# A Designed Minibinder on an Archaeal Acetyltransferase

## The target and its site

The target is the ribosomal protein S18 alanine acetyltransferase from an archaeon, possibly a single domain of it. Enzymes of this family acetylate the N-terminal alanine of ribosomal protein S18. Structures and outcomes alike are computed, each verdict on binding being a prediction drawn from a modelled interface, and nothing here is measured.

Target sequence: MRCIAEPASATRERTGDGTPRSSATLRGFRVSDVPYIVPIVADALREHYDPALYPSLSANWPEGFLVATDPSDVPIAFLLGVHQVEGEGRVLMFAVDRDHRDLGLGTLLMNEFLAHCREKQLRRVTLEVRVSNATAIRFYARFRFSVVDLLRGYYSDGENGYQMARDVG

The site combines several surfaces. Target helices contribute L53, S56, L57, A59 and N60. Strands supply the hydrophobic V82, V91, L92, M93, L150 and L151 alongside the charged R90, E128 and D149. Loops add E47, Y49, H83, Q84, V85, R152, G153, Y154, Y155 and S156. A binder therefore meets greasy patches, aromatic rings and charges of both signs within one footprint.

The binder is an 83-residue minibinder.

Starting design: MEREEIVEKLIEELEEFMKNASKTYKKKKEKGKLSEKQEKEYKELIEKGEKLIKLFRKAKNYPEAQIKFYAFQSQYFSEMGSF

Here is the predicted structure of the unmutated complex.
């Protein structure tokens, strides 16, 4: 399924008790966020999507599209999730602005997304990640995702992807 | 999973989605529960879905293809309601 953003350096550091080091605020996506999200996607994911896709992706399940903002309400990270009719959630994109990495934003976003998945009564969450992205793979493993498939030539440059999954319950 | 299978699975998912949309449409039409707007929206959505199937057969950026599938699905549910 969906290519995952590579939150490559999100959550590499934590406090001694595991608490994320962040002053960011989490909220739902707003259409006015698109101009800030596009550069994050370009930098972190090396992808350029039609900006009109972002509002469309949020329309059915707004709770699946989460944004982290700085104190001025400027988006600095996001997680874009969707759900399928079979009770499966998917993380389509997950990225942190280059200048705001190592602040625990990935942990905050993933925890909130999984809570929304439980509220939606989803049974499982899946994502895809480049096989070369060791940092993201370790991050997802800490969140109990495991590799369930190898997707040969999945990315546009020919790189393989891993499909990773976890149960929600 | 090989590249060809990835594409086939994506197309199968879209085809199953469109099959369920057709079933729901027929039920609502038989019960007189479709507005004129929804009749027009349904026809446009089906045409869009058929174009996406053709696009997916030639896709080389599979993450983008999946994003387009989920955007289409979200648009359908927003305009037509769930199955």
């Amino acid at each position: 399924m969906r290519c995952i953003a590579e939150p490559a350096s999100a959550t590499r550091e934590r406090t001694g008790d595991g608490t994320p080091r962040s002053s960011a605020t989490l909220r739902g996506f707003r259409v006015s966020d698109v101009p800030y999200i596009v550069p994050i996607v370009a930098d972190a994911l090396r992808e350029h999507y039609d900006p009109a896709l972002y509002p469309s992706l949020s329309a059915n399940w707004p709770e699946g599209f989460l944004v982290a903002t700085d104190p001025s309400d400027v988006p600095i990270a996001f997680l874009l999730g969707v759900h399928q009719v079979e009770g499966e959630g998917r993380v389509l994109m997950f990225a942190v602005d280059r200048d705001h990495r190592d602040l625990g934003l990935g942990t905050l976003l993933m925890n909130e997304f999984l809570a929304h998945c439980r509220e939606k009564q989803l049974r499982r969450v899946t994502l895809e990640v480049r096989v070369s992205n060791a940092t993201a793979i370790r991050f997802y493993a800490r969140f109990r995702f495991s590799v369930v498939d190898l997707l040969r030539g999945y990315y546009s440059d020919g790189e393989n992807g891993y499909q990773m999954a976890r149960d929600v319950g | 999973m090989e590249r060809e299978e990835i594409v086939e699975k994506l197309i199968e998912e879209l085809e199953e989605f469109m099959k369920n949309a057709s079933k729901t449409y027929k039920k609502k039409k038989e019960k007189g529960k479709l507005s004129e707007k929804q009749e027009k929206e349904y026809k446009e959505l089906i045409e869009k879905g058929e174009k996406l199937i053709k696009l997916f057969r030639k896709a080389k950026n599979y993450p983008e293809a999946q994003i387009k599938f989920y955007a289409f699905q979200s648009q359908y549910f927003s305009e037509m309601g769930s199955f």

Two parts of it reach the target. At the N-terminus, binder M1 and E2 meet the target strand and loop from D149 to R152, E2 through a salt bridge with R152. The larger share falls to helix 3 and the loop before it, from N61 to F77. Each variant below is built on the working design, the best-ranked sequence so far.

## The middle of helix 3

The first variant carries Q73N, on the face of helix 3 near target Q84. It ranks far lower than the starting design, which remains the working design. Q73 only just reaches Q84, and N73 does the same. Asparagine keeps the amide on a shorter side chain, but the modelled contacts do not explain so large a drop.

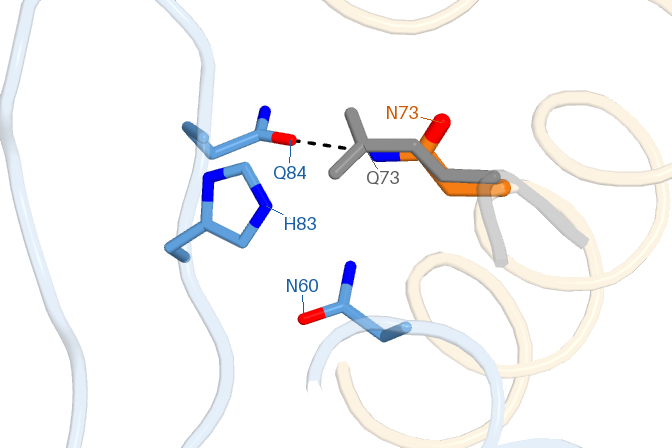
Close-up of Q73N near target residues N60, H83 and Q84, with the old side chain gray, the new one orange and the target's residues blue. In every panel, a dashed line is a polar contact in that particular model; the text goes by what most predictions agree on, which may be fewer bonds.

The next variant joins two mutations on the same helix, Q66D and Y70T. Together they are predicted to impair binding, and neither is kept. Q66 hydrogen-bonds through its side chain to the backbone of the target's M1 and R2, whereas D66 forms a salt bridge with target R90. Y70 lies against V82, Q84, R90 and L92 and hydrogen-bonds to Q84 and R90; T70 keeps the bond to Q84 and touches L57 and V82, but loses R90 and L92. The new charge pair presumably fails to repay the lost contacts, though the variant cannot say which mutation costs more.

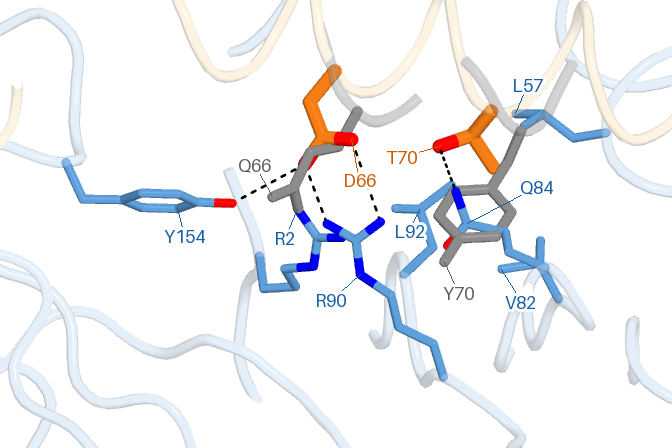
Close-up of Q66D and Y70T with target residues R2, L57, V82, Q84, R90, L92 and Y154.

## The loop before helix 3 and its first turn

N61E changes a loop residue just ahead of helix 3. This variant ranks far lower, so N61 stays. In the working design N61 hydrogen-bonds to target E47 and rests against S156. E61 still meets S156 but no longer bonds to E47. A likely reason is charge: glutamate brings a second negative group towards one the target already has.

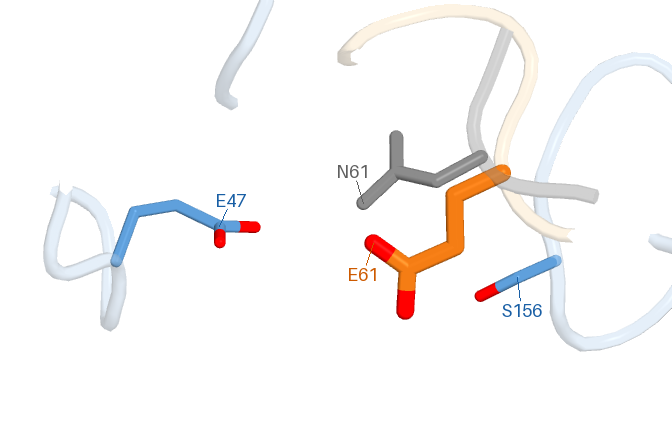
Close-up of N61E with target residues E47 and S156.

One residue further on, Y62L replaces an aromatic side chain at the start of helix 3. The variant is predicted to improve binding, and L62 enters the working design. Both side chains lie against target Y154, so the main contact survives the change. Elsewhere, binder R3 gains a backbone-to-backbone hydrogen bond with R152 and P63 touches the target's R2, while Q66 loses its contacts with the target's M1 and R2. Perhaps the smaller, wholly nonpolar leucine simply suits the space beside Y154 better.

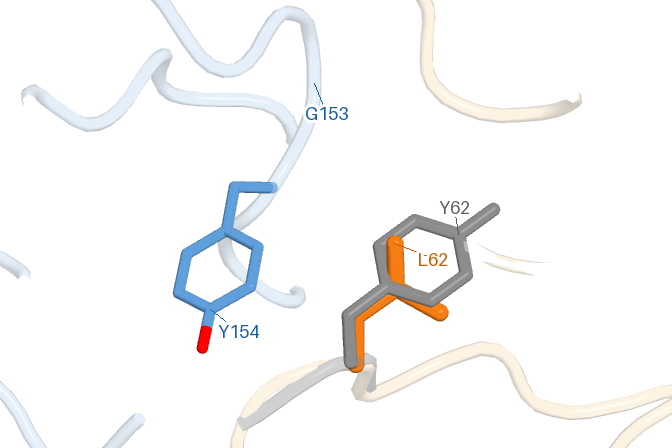
Close-up of Y62L with target residues G153 and Y154.

The following variant pairs P63K, in the first turn of helix 3, with Y70S, two turns along. It ranks higher than the working design, and both mutations are carried forward. P63 had lain against the target's M1, R2, Y154 and Y155. K63 keeps the two tyrosines, forms a salt bridge with E128, and hydrogen-bonds through its side chain to the backbone of L92 and through its own backbone to that of Y154. S70, by contrast, retains only a contact with Q84, giving up V82, R90 and L92. The opposite charges of lysine and E128 plausibly favor the exchange, but the pair is not separated, so the gain cannot be assigned to either mutation.

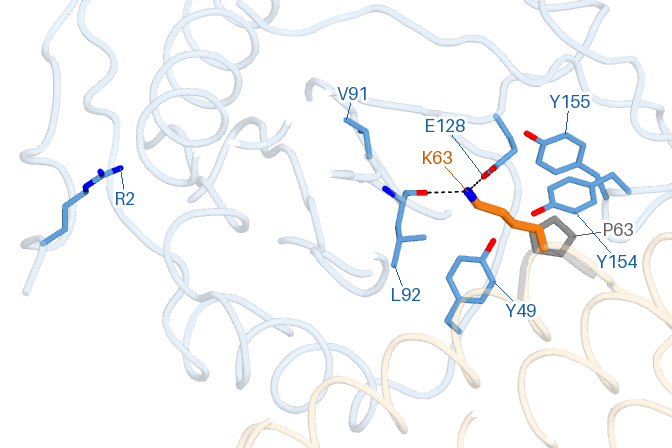
Close-up of P63K with target residues R2, Y49, V91, L92, E128, Y154 and Y155.

E2R and K63L come next, one at the N-terminus and one in the first turn of helix 3. This variant is predicted to impair binding severely, and the working design keeps E2 and K63. E2 makes a salt bridge with target R152; R2 in the binder merely comes near that residue. L63 touches the target's M1, Y154 and Y155, but the salt bridge with E128 and the hydrogen bonds to L92 and Y154 are gone. Both mutations remove a matched charge, which probably contributes, although their separate costs remain unknown.

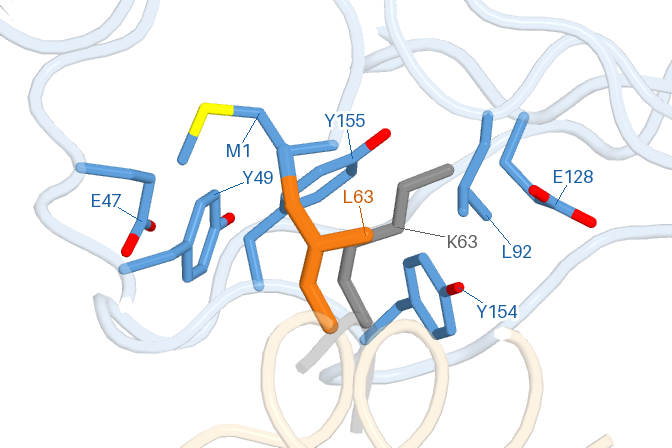
Close-up of K63L with target residues M1, E47, Y49, L92, E128, Y154 and Y155.

## The helix 3 face over Q84, R90 and N60

Q73S and F77Q return to the later turns of helix 3. The variant ranks level with the working design, which is left unchanged. S73 still rests against target Q84. F77 touches N60, and Q77 adds a hydrogen bond to it, while binder M1 loses its contact with L151. These small gains and losses may cancel. Why serine is tolerated here when asparagine at 73 was not is unclear, since F77Q accompanies it.

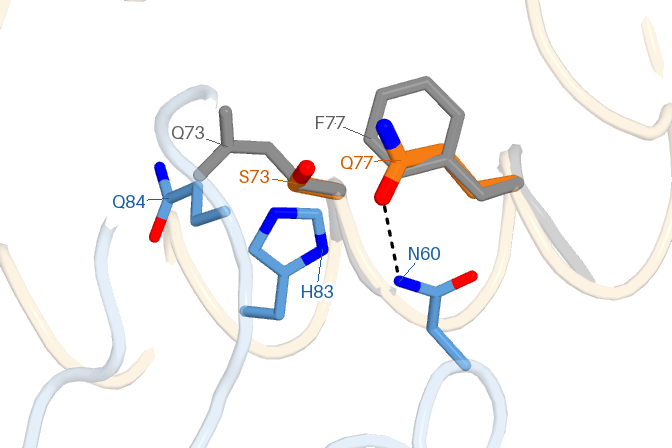
Close-up of Q73S and F77Q with target residues N60, H83 and Q84.

Q66L, tested alone, swaps a polar side chain for a nonpolar one. Predicted binding is essentially unchanged, and Q66 is retained. Q66 hydrogen-bonds to target R90 and lies against it; L66 keeps the contact without the bond and also reaches L92. The added hydrophobic contact may offset the lost polar one.

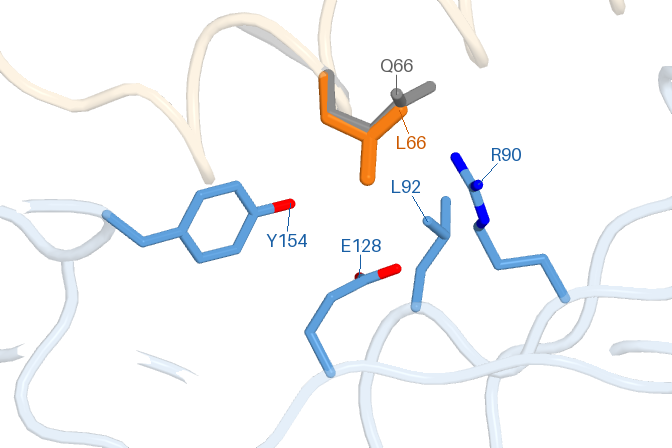
Close-up of Q66L with target residues R90, L92, E128 and Y154.

I67V and S74G both trim side chains facing the target. With the two in place the design is predicted to bind better, and both join the working design. I67 touches Y49 and M93, while V67 meets those two and also L57 and L92. S74 hydrogen-bonds to the backbone of S56, L57, A59 and N60; G74, with no side chain to bond, is only close to S56, A59 and N60. Elsewhere, binder E13 on helix 1 gains a hydrogen bond to Q84 and a contact with V85. Less bulk may let the binder settle more favorably, but the variant does not show which mutation matters.

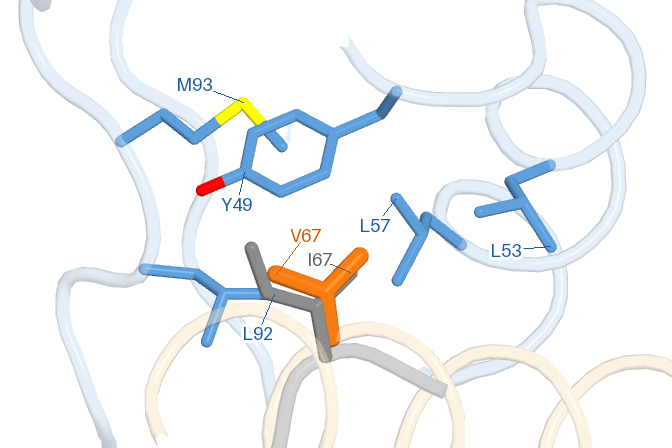
Close-up of I67V with target residues Y49, L53, L57, L92 and M93.

## The end of helix 3 and the rim

K9R, on helix 1, is combined with F77K near the end of helix 3. The result is no appreciable change in rank, and neither mutation is adopted. Residue 9 has no lasting contact with the target in either form. F77 sits at the edge of A59 and N60, and K77 hydrogen-bonds to the backbone of N60. Against that, Q73 loses its bond to N60, and binder M1 and E13 lose contacts with L151 and V85, so the changes plausibly balance.

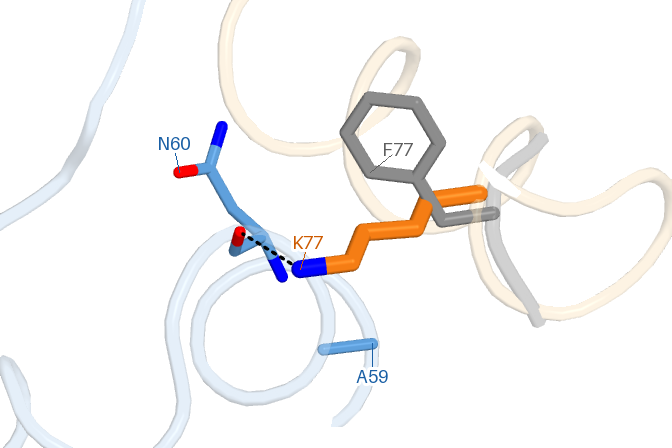
Close-up of F77K, from the variant that also carries K9R, with target residues A59 and N60.

F77K alone isolates that position. It too leaves predicted binding about where it was, and F77 stays. Here K77 is merely near A59 and N60, without the bond seen in the previous variant. E13 loses its contacts with Q84 and V85. A side chain so loosely engaged probably has little influence, whether aromatic or charged.

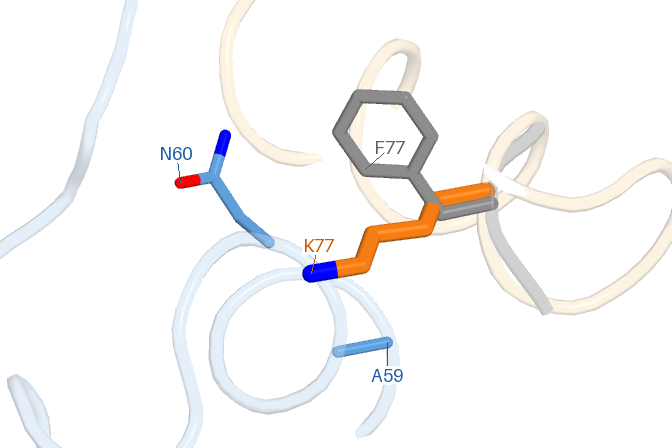
Close-up of F77K as a single mutation with target residues A59 and N60.

K60E reverses a charge in the loop before helix 3. The variant matches the working design in rank, and K60 is kept. K60 skirts G153 and Y155, and E60 skirts G153 alone. With no close charged partner on the target, the sign of this residue seems to matter little.

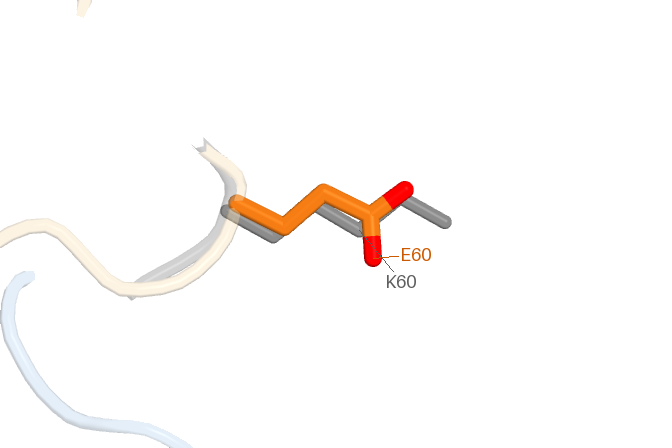
Close-up of K60E, where no target residue is close enough to be drawn.

Q73I and M80V are introduced together on helix 3. Predicted binding falls sharply, and the working design stands. Q73 now hydrogen-bonds to N60 and, through its side chain, to the backbone of Q84; M80 has no lasting contact. The variant's modelled placement is too uncertain to compare contacts. Isoleucine's side chain cannot form hydrogen bonds, a plausible part of the loss, though M80V is not excluded.

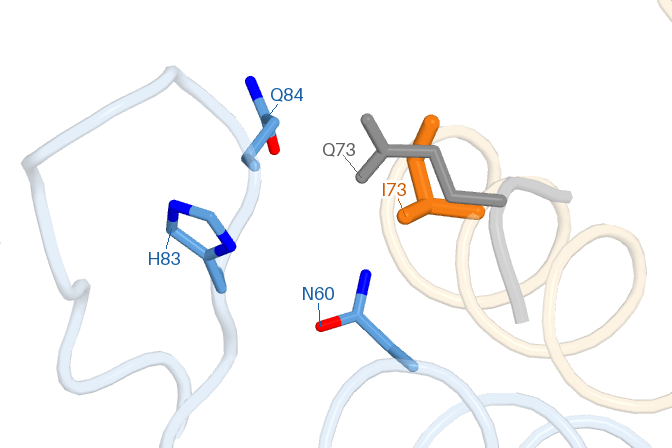
Close-up of Q73I, with the variant laid onto the earlier design's pose, and target residues N60, H83 and Q84.

F77K appears again, now beside S78K. Predicted binding holds steady, and both original residues remain. K77 comes near A59, N60 and P62, and K78, like S78, only approaches A59. Neither lysine finds an opposite charge on the target, which may be why the additions earn nothing.

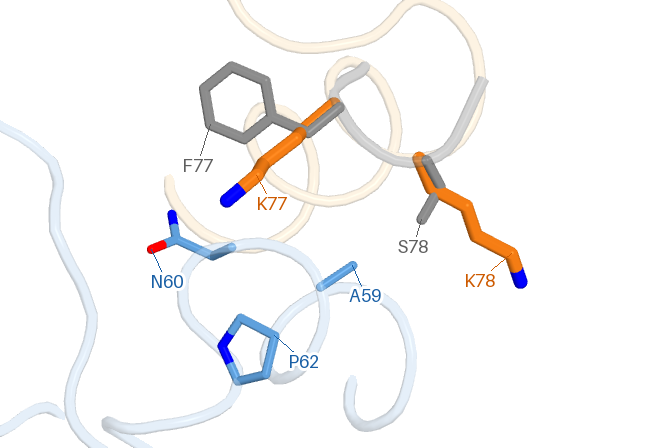
Close-up of F77K and S78K with target residues A59, N60 and P62.

Q73D and F77Y alter the same stretch of helix. This variant ranks far lower, and neither mutation is kept. Again the model gives no dependable placement, so new contacts cannot be read. Since F77K alone is neutral, suspicion falls on D73, which is shorter than glutamine and negatively charged, but F77Y itself is never tested alone.

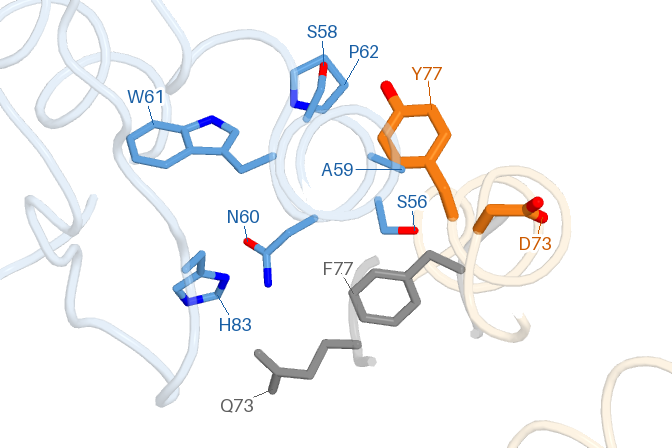
Close-up of Q73D and F77Y, with the variant laid onto the earlier design's pose, and target residues S56, S58, A59, N60, W61, P62 and H83.

## The complete interface

The best design overall is the working design carrying Y62L, P63K, Y70S, I67V and S74G. It is predicted to bind far better than the starting design, and its modelled interface is confident.

Final design: MEREEIVEKLIEELEEFMKNASKTYKKKKEKGKLSEKQEKEYKELIEKGEKLIKLFRKAKNLKEAQVKFSAFQGQYFSEMGSF

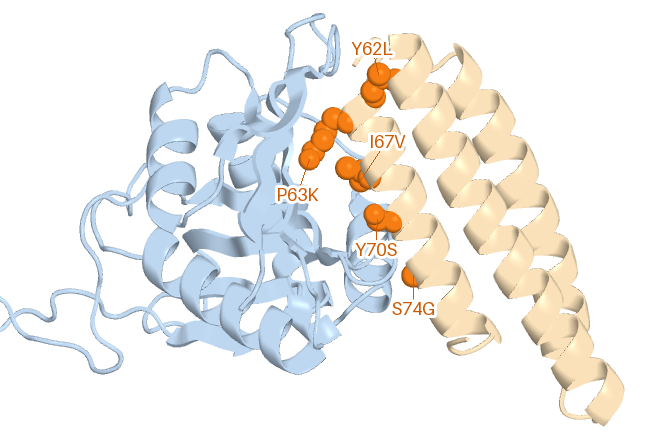
The whole final complex, with the target pale blue, the binder pale orange and the side chains that differ from the start shown as orange spheres.

## What this target wants from a binder

The predictions favor a charge-matched rim around a compact, mostly nonpolar centre. At binder position 2, a negative residue suits target R152, and at 63 a lysine suits E128; replacing both at once is costly, though their shares are unresolved. Position 61 favors a neutral polar residue such as asparagine, because glutamate faces E47. Leucine is preferred to tyrosine at 62, beside Y154.

Along helix 3, valine at 67 serves the patch formed by Y49, L57, L92 and M93, with glycine at 74 as its untested-alone companion. Serine at 70 is acceptable alongside K63, but its own effect is unknown. Glutamine at 73 is best left in place: asparagine alone is harmful, isoleucine and aspartate appear only in poor pairs, and serine is neutral in company. Position 66 tolerates leucine, while aspartate there is seen only in a weaker pair. Positions 60, 77 and 78 offer little return in the changes tried. Above all, the predictions advise against placing like charges together or giving up matched ones.